Biochemist: What surface does this nanobody cover on its target, a transposase from Betaproteobacteria?

Structural biologist: A helical stretch, acidic with hydrophobic patches, and the loops beside it. Nothing here has been made or assayed; structures and binding outcomes are all computed.

Biochemist: The target sequence is: MAGLATIEEFEEDLEALYETHPDVAGLIDALIEELGNDEDYLQTLLDDVPKWHFMYQPAFEFKLFSEARKSNRSIYSLKLYDLDGSKIPFRVFVTYDRAVNEYLVLSVQPRKTCYDTSTADYRDLCDRYDRLNIFAH

The starting nanobody is: QVQLVESGGGLVQAGGSLRLSCAASGITKGIYSYAWYRQDPGKQRALVARIRNTGNTDYDDSVKGRFTISRDNAKNTVHLQMNSLKPEDTAVYYCNAAKILSRKQYWGQGTQVTVSS

The two are predicted to dock like this:
Amino acid sequence: MAGLATIEEFEEDLEALYETHPDVAGLIDALIEELGNDEDYLQTLLDDVPKWHFMYQPAFEFKLFSEARKSNRSIYSLKLYDLDGSKIPFRVFVTYDRAVNEYLVLSVQPRKTCYDTSTADYRDLCDRYDRLNIFAH
Amino acid sequence: QVQLVESGGGLVQAGGSLRLSCAASGITKGIYSYAWYRQDPGKQRALVARIRNTGNTDYDDSVKGRFTISRDNAKNTVHLQMNSLKPEDTAVYYCNAAKILSRKQYWGQGTQVTVSS
């Protein structure tokens, strides 16, 4: 059965986000809690046509971070939406450990800079991924 | 599956106070917001007050300064303290809960508030 867990560095990111953007932090917190208890949703995230694709107003879109894949890292981003459909200006990054069938939540970063591979934030994300020692694909 | 049960409604004179309570049970993990709505005869439900899982609140302009929404996470309860009540506050009040991932909303069966002049 597919599971969901967070790493300590993500929990630190979330704690910091509570201080600066509490409504965003609360949304992410509730989303991760609900997703972690939804085995059907988790089992379909990597399907060719995943569950969120059919939803009228999904809570997120789940996408491969293609620049990380060029360096042999399988990292995905969640593009988040509030209840009214408005975009949340942050991204949540996750990876999938197929050996134990578990998604791992790695970080939350501002949308504006999160895909810029020249940043310290990108290098930190890669370091978090690399320390997990999971299969790269 | 979230079940919501309201209590605390009744008849009160203008200028009085009531405290509505909403007990949540079932699978309450992942609830993003709780709210109170009101419904007048022949009308759609209208938002009165909302509280997010962070404690941030929203109020309809007509109740601002008179009503206070709060939550007690330990007891899974939400309250609406209604002060300085007016006859126009007369309505059925509904508790609401919403989850962010599933987009589901849950409703109680409502509690009547009647404010006499």

Numbering sequentially along each chain, what sits where?

Structural biologist: The binder's CDR1 and CDR2 lie along the helix, with R52, T54 and N56 at target D23. In CDR3, I100 and L101 meet the target's leucines and E34, while R103 reaches its loops.

Biochemist: The first step mutates the binder with N56->S + K99->N. What happens?

Structural biologist: Predicted binding improves, and this becomes the parent, the best design so far. Serine keeps the hydrogen bond to target D23, while position 99 lets go of target E34, which binder I100 now touches. These contacts don't clearly explain the gain.

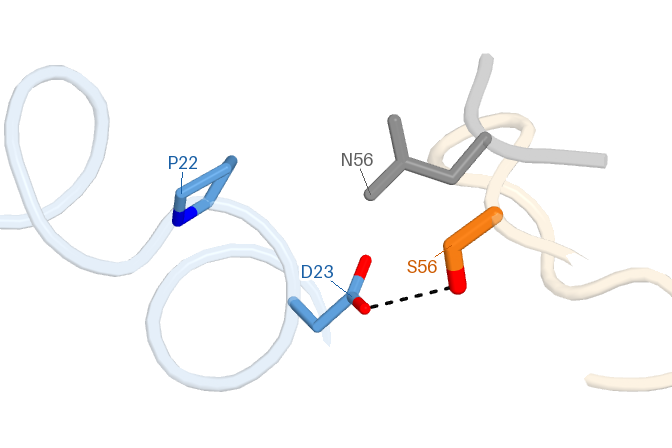
N56->S near target P22 and D23, with the old side chain gray, the new one orange and target residues blue. In every panel, a dashed line is a polar contact in that particular model; the text counts only contacts that most of the models share.

Biochemist: What about L101->N + S102->F in CDR3?

Structural biologist: By the model, it is far less likely to bind, and no reliable pose emerges. S102 had no stable partner, but L101 lay against target L31, E34, L35 and D38. A polar amide probably suits those leucines poorly, though the bulky phenylalanine may contribute.

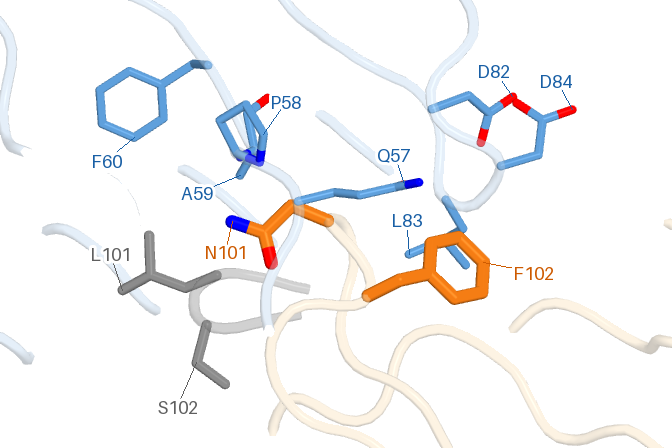
L101->N + S102->F overlaid on the parent's pose, near target Q57, F60 and L83.

Biochemist: And I100->R + L101->D?

Structural biologist: Predicted binding drops sharply, again without a dependable pose. The original pair covered target L27, A30, L31 and L35, and burying charges against such nonpolar residues is usually costly.

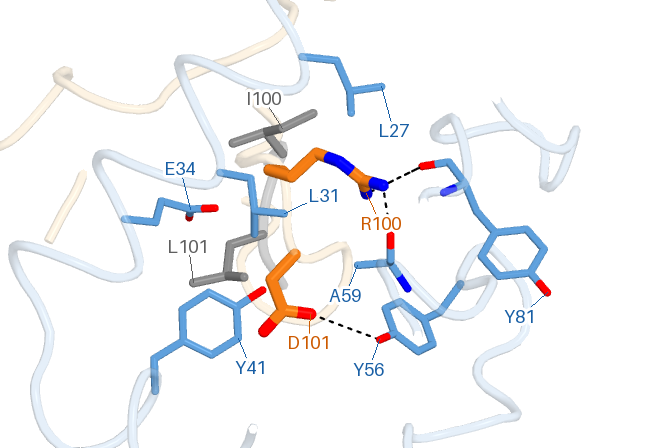
I100->R + L101->D with target L27, L31, E34 and Y41.

Biochemist: How does I100->L + K104->R fare?

Structural biologist: It is less likely to bind, by the model. Leucine retains target L27 and L31 and adds L83 and a backbone hydrogen bond to E34, but loses A30. Position 104 has no lasting contact either way, and the cause is unclear.

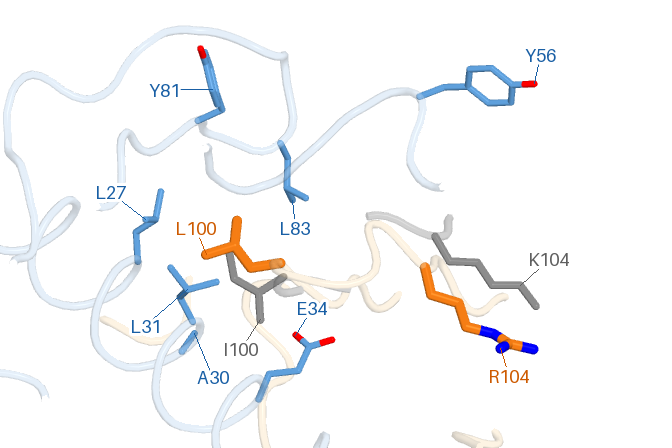
I100->L + K104->R with target L27, A30, L31 and L83.

Biochemist: Then K29->R + N99->F + I100->L?

Structural biologist: Predicted binding is improved, so all three carry forward. In CDR1, R29 forms a salt bridge with target E33, where lysine only grazed the helix. F99 rests on target E34, which asparagine left alone. L100 behaves as in the previous step, so I suspect the other two mutations, though neither is isolated.

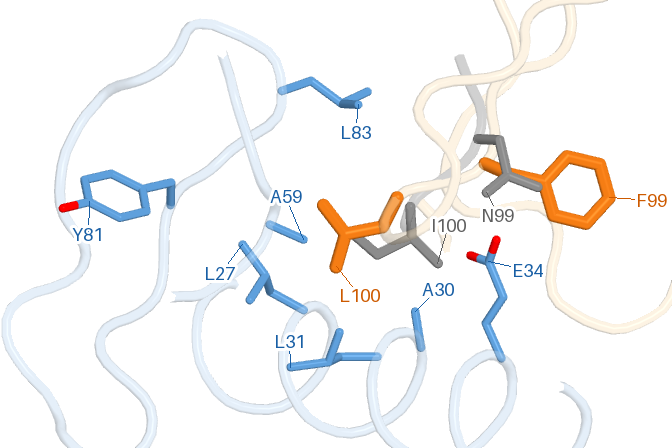
I100->L + N99->F with target L27, L31, E34 and L83.

Biochemist: What comes of D58->N + L100->I?

Structural biologist: The model makes it more likely to bind, giving a new parent. Isoleucine keeps leucine's contacts and adds target A30 and D82, suggesting its branching fits better. Binder position 58 stays off the target, though shedding a negative charge may help near an acidic surface.

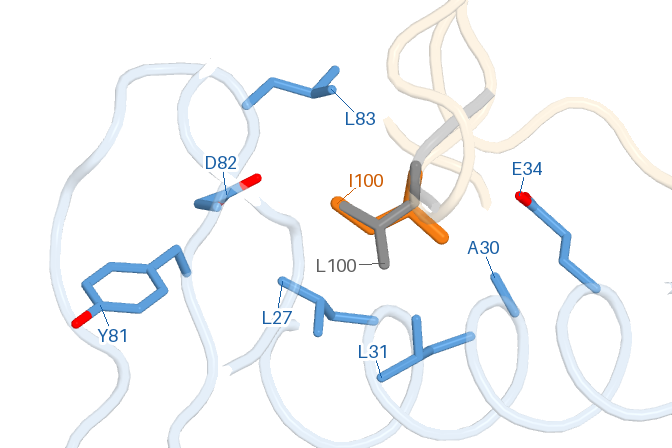
L100->I with target L27, A30, L31 and D82.

Biochemist: Next is N53->D + S56->P + F99->L.

Structural biologist: Predicted binding is greatly reduced, with no trustworthy pose. Binder N53 hydrogen-bonded to the backbone of target G26, S56 to D23, and F99 leaned on E34. Aspartate and proline cannot donate those bonds, a plausible but unproven cause.

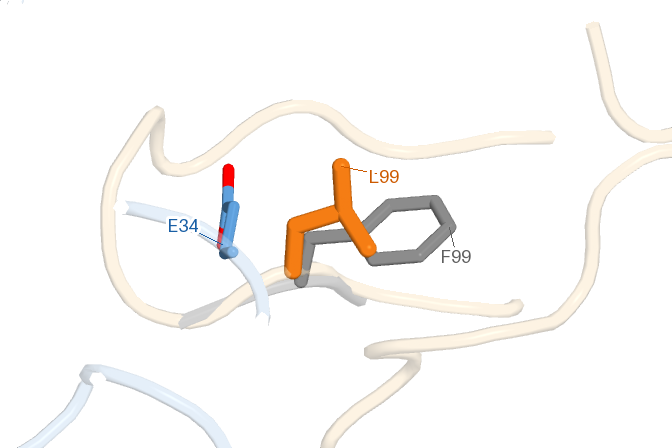
F99->L beside target E34.

Biochemist: What does R29->K + S56->R do?

Structural biologist: It reduces predicted binding. Lysine touches target E34, as arginine does in this parent. R56 swaps serine's hydrogen bond for a salt bridge to target D23, but binder R52 stops packing there, so the arginines may compete.

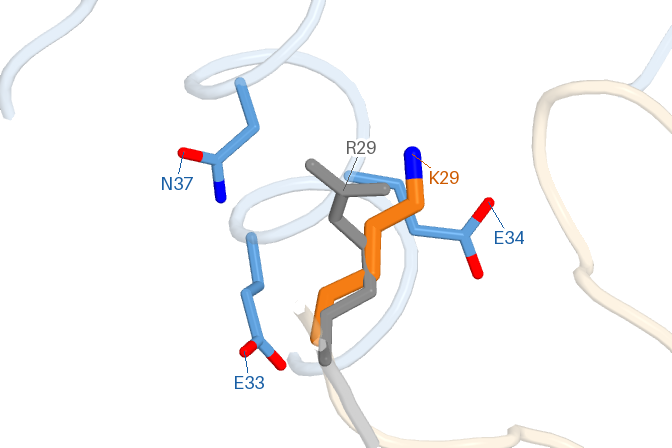
R29->K with target E33, E34 and N37.

Biochemist: And R29->F + F99->Y + I100->L?

Structural biologist: That is much less likely to bind, by the model, and its placement is uncertain. All three parent residues contacted target E34. Losing a positive charge beside it could matter, but the effects are inseparable.

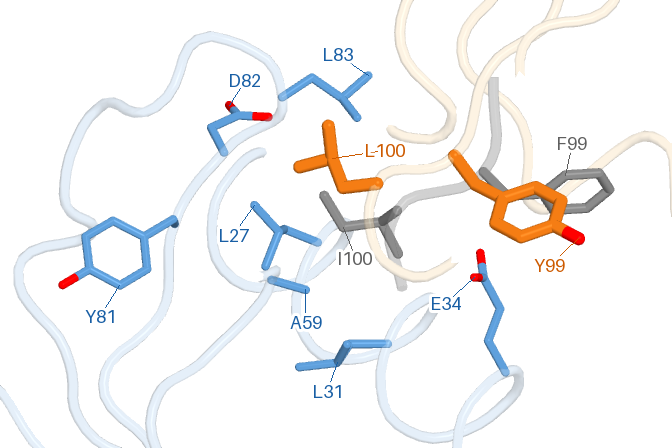
I100->L + F99->Y overlaid on the parent's pose, near target L27, L31 and E34.

Biochemist: How about G30->R + R52->K?

Structural biologist: Predicted binding is essentially unchanged, and the parent stays. Where glycine hardly reached the target, R30 makes salt bridges to its D29 and E33. K52 preserves the bridge to target D82 but loses packing on D23. The effects may cancel, or both be small.

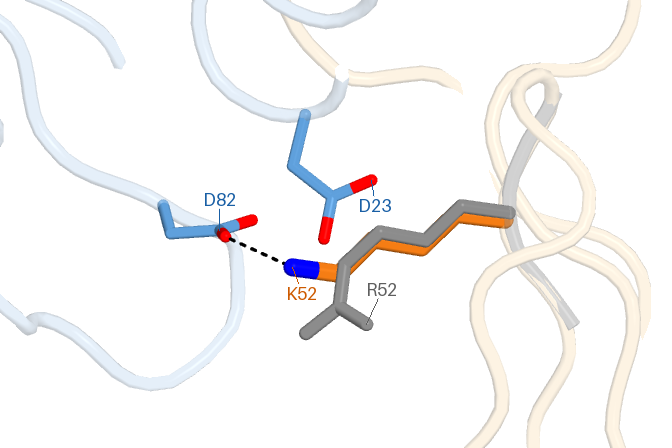
R52->K with target D23 and D82.

Biochemist: What follows from T54->V + R103->N?

Structural biologist: A large fall in predicted binding. Valine touches target P22 and D23 but lacks the hydroxyl that bonded to D23. R103 hydrogen-bonded to the backbone of target Q57, Y81 and D82 and lay on A59 and L83; the shorter asparagine only skims these loops. Either loss could be responsible.

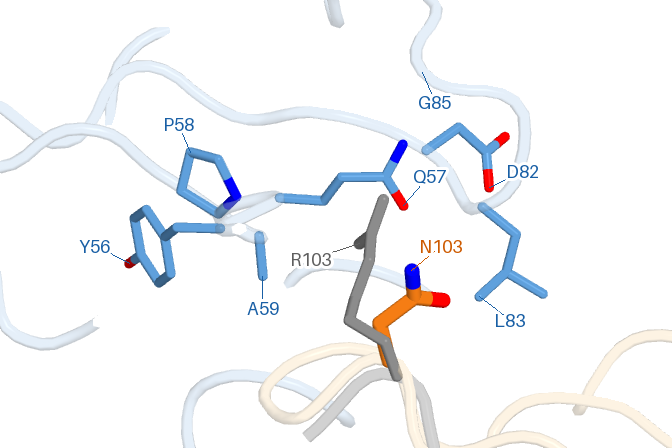
R103->N with target Q57, A59, D82 and L83.

Biochemist: And R29->L + T54->L?

Structural biologist: By the model, binding becomes far less likely. L29 spreads over target E33, E34 and N37, and L54 over Y18, P22 and G26. That packing apparently cannot replace arginine's charge and threonine's hydrogen bond to target D23.

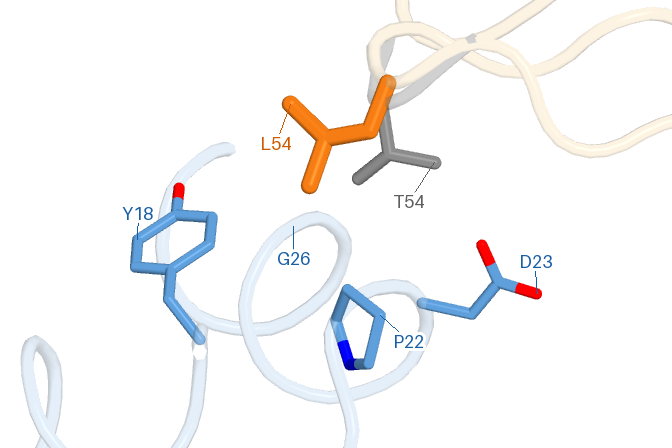
T54->L with target Y18, P22, D23 and G26.

Biochemist: What about F99->E + I100->L?

Structural biologist: Predicted binding is strongly reduced. Leucine keeps most of isoleucine's contacts, losing target D82. Glutamate puts a negative charge beside target E34, where the ring used to lie, so repulsion is the likelier culprit.

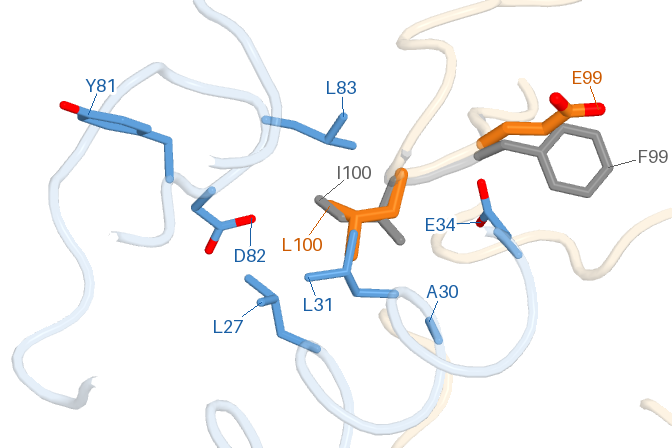
I100->L + F99->E with target L27, L31, E34 and D82.

Biochemist: How does S56->R + F99->Y compare?

Structural biologist: The model rates it less likely to bind. Tyrosine still lies on target E34, and R56 again bridges to D23. However, binder R52 again loses its packing on D23, and binder L101 slips off target L31. Both R56 variants fare worse, although neither isolates it.

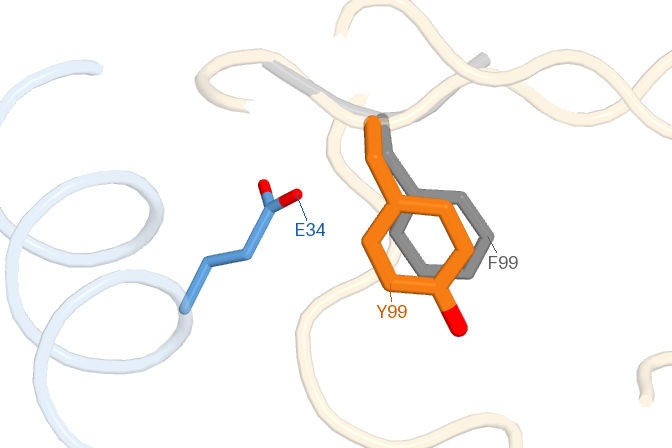
F99->Y beside target E34.

Biochemist: Then G30->D + R50->N + R103->Q?

Structural biologist: Predicted binding goes down. Binder positions 30 and 50 make little contact before or after, but glutamine forfeits R103's backbone hydrogen bonds and merely brushes target Y56. The binder also becomes more negative, probably unwelcome here, despite a new salt bridge from its K104 to target D38.

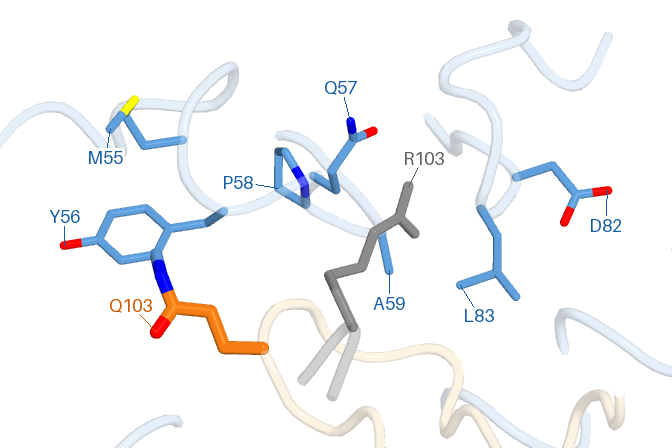
R103->Q with target Y56, Q57, D82 and L83.

Biochemist: What happens with R29->I + Y32->A + I100->L?

Structural biologist: It is far less likely to bind, by the model, which cannot place it reliably. Binder Y32 covered target L27, A30 and L83 and hydrogen-bonded to D82, which alanine is too small to reproduce. The charge near target E34 goes too, so the blame may be shared.

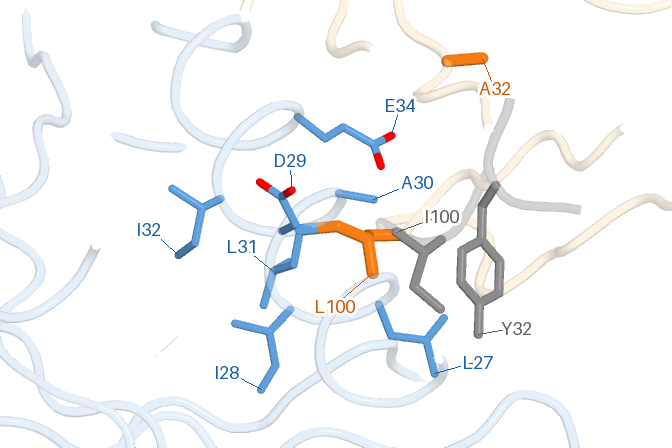
I100->L + Y32->A with target L27, A30, L31 and E34.

Biochemist: And A98->G + F99->G?

Structural biologist: Predicted binding falls steeply. Position 98 loses a faint contact with target L83, and 99 scarcely reaches E34. Binder I100 also leaves target A30, and L101 leaves L35, suggesting that adjacent glycines loosen CDR3.

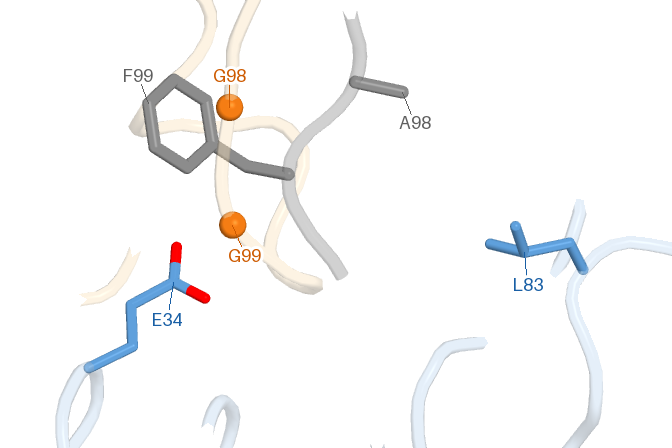
F99->G + A98->G with target E34 and L83.

Biochemist: What of Y32->D + R52->P + T54->E?

Structural biologist: Binding is predicted to be much less likely, with no credible pose. Gone are the tyrosine ring, R52's salt bridge to target D82 and T54's hydroxyl at D23. The added acids probably also repel those aspartates.

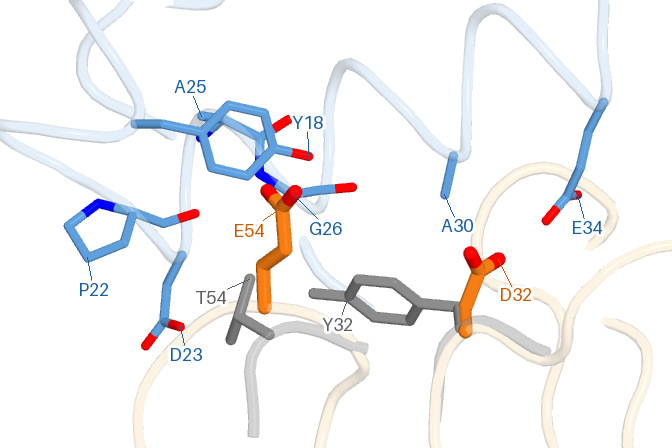
Y32->D + T54->E overlaid on the parent's pose, near target D23, G26 and A30.

Biochemist: Which design is best overall?

Structural biologist: The parent from the sixth step, which differs from the start by K29->R + N56->S + D58->N + K99->F. Its predicted binding is greatly improved, and its interface is confidently modelled.

Its sequence is: QVQLVESGGGLVQAGGSLRLSCAASGITRGIYSYAWYRQDPGKQRALVARIRNTGSTNYDDSVKGRFTISRDNAKNTVHLQMNSLKPEDTAVYYCNAAFILSRKQYWGQGTQVTVSS

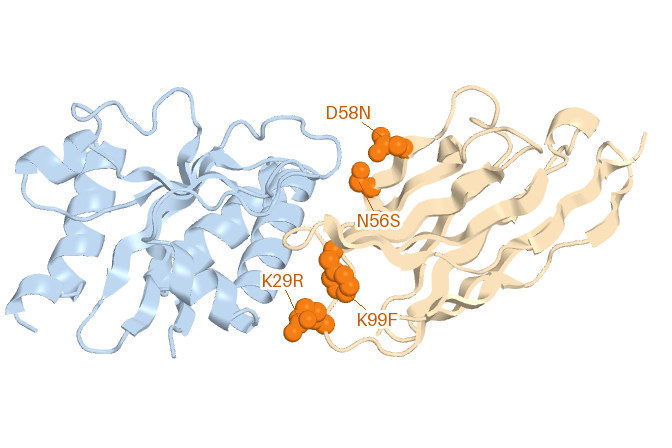
The final complex, target pale blue and binder pale orange, with side chains that differ from the start as orange spheres.

Biochemist: So what does this target want from a binder?

Structural biologist: The predictions favor a hydrophobic center with donors and positive charges around it, though every step combined mutations, so individual roles are inferred. Binder I100, L101 and Y32 form that center over target L27, A30, L31, L35 and L83, with isoleucine apparently preferable to leucine at 100. Phenylalanine at 99 and arginine at 29 suit the edge by target E34.

In CDR2, the model favors hydroxyls at 54 and 56 for target D23, asparagine at 53 for the G26 backbone, and a positive residue at 52 for D82. Position 103 appears to need arginine to bond to the target's loop backbone.

The predictions argue against polar or charged replacements in the center, new acids facing the target's own, nonpolar residues at 29 or 54, and glycines or prolines in place of these contacting side chains. Extra salt bridges do not reliably improve predicted binding.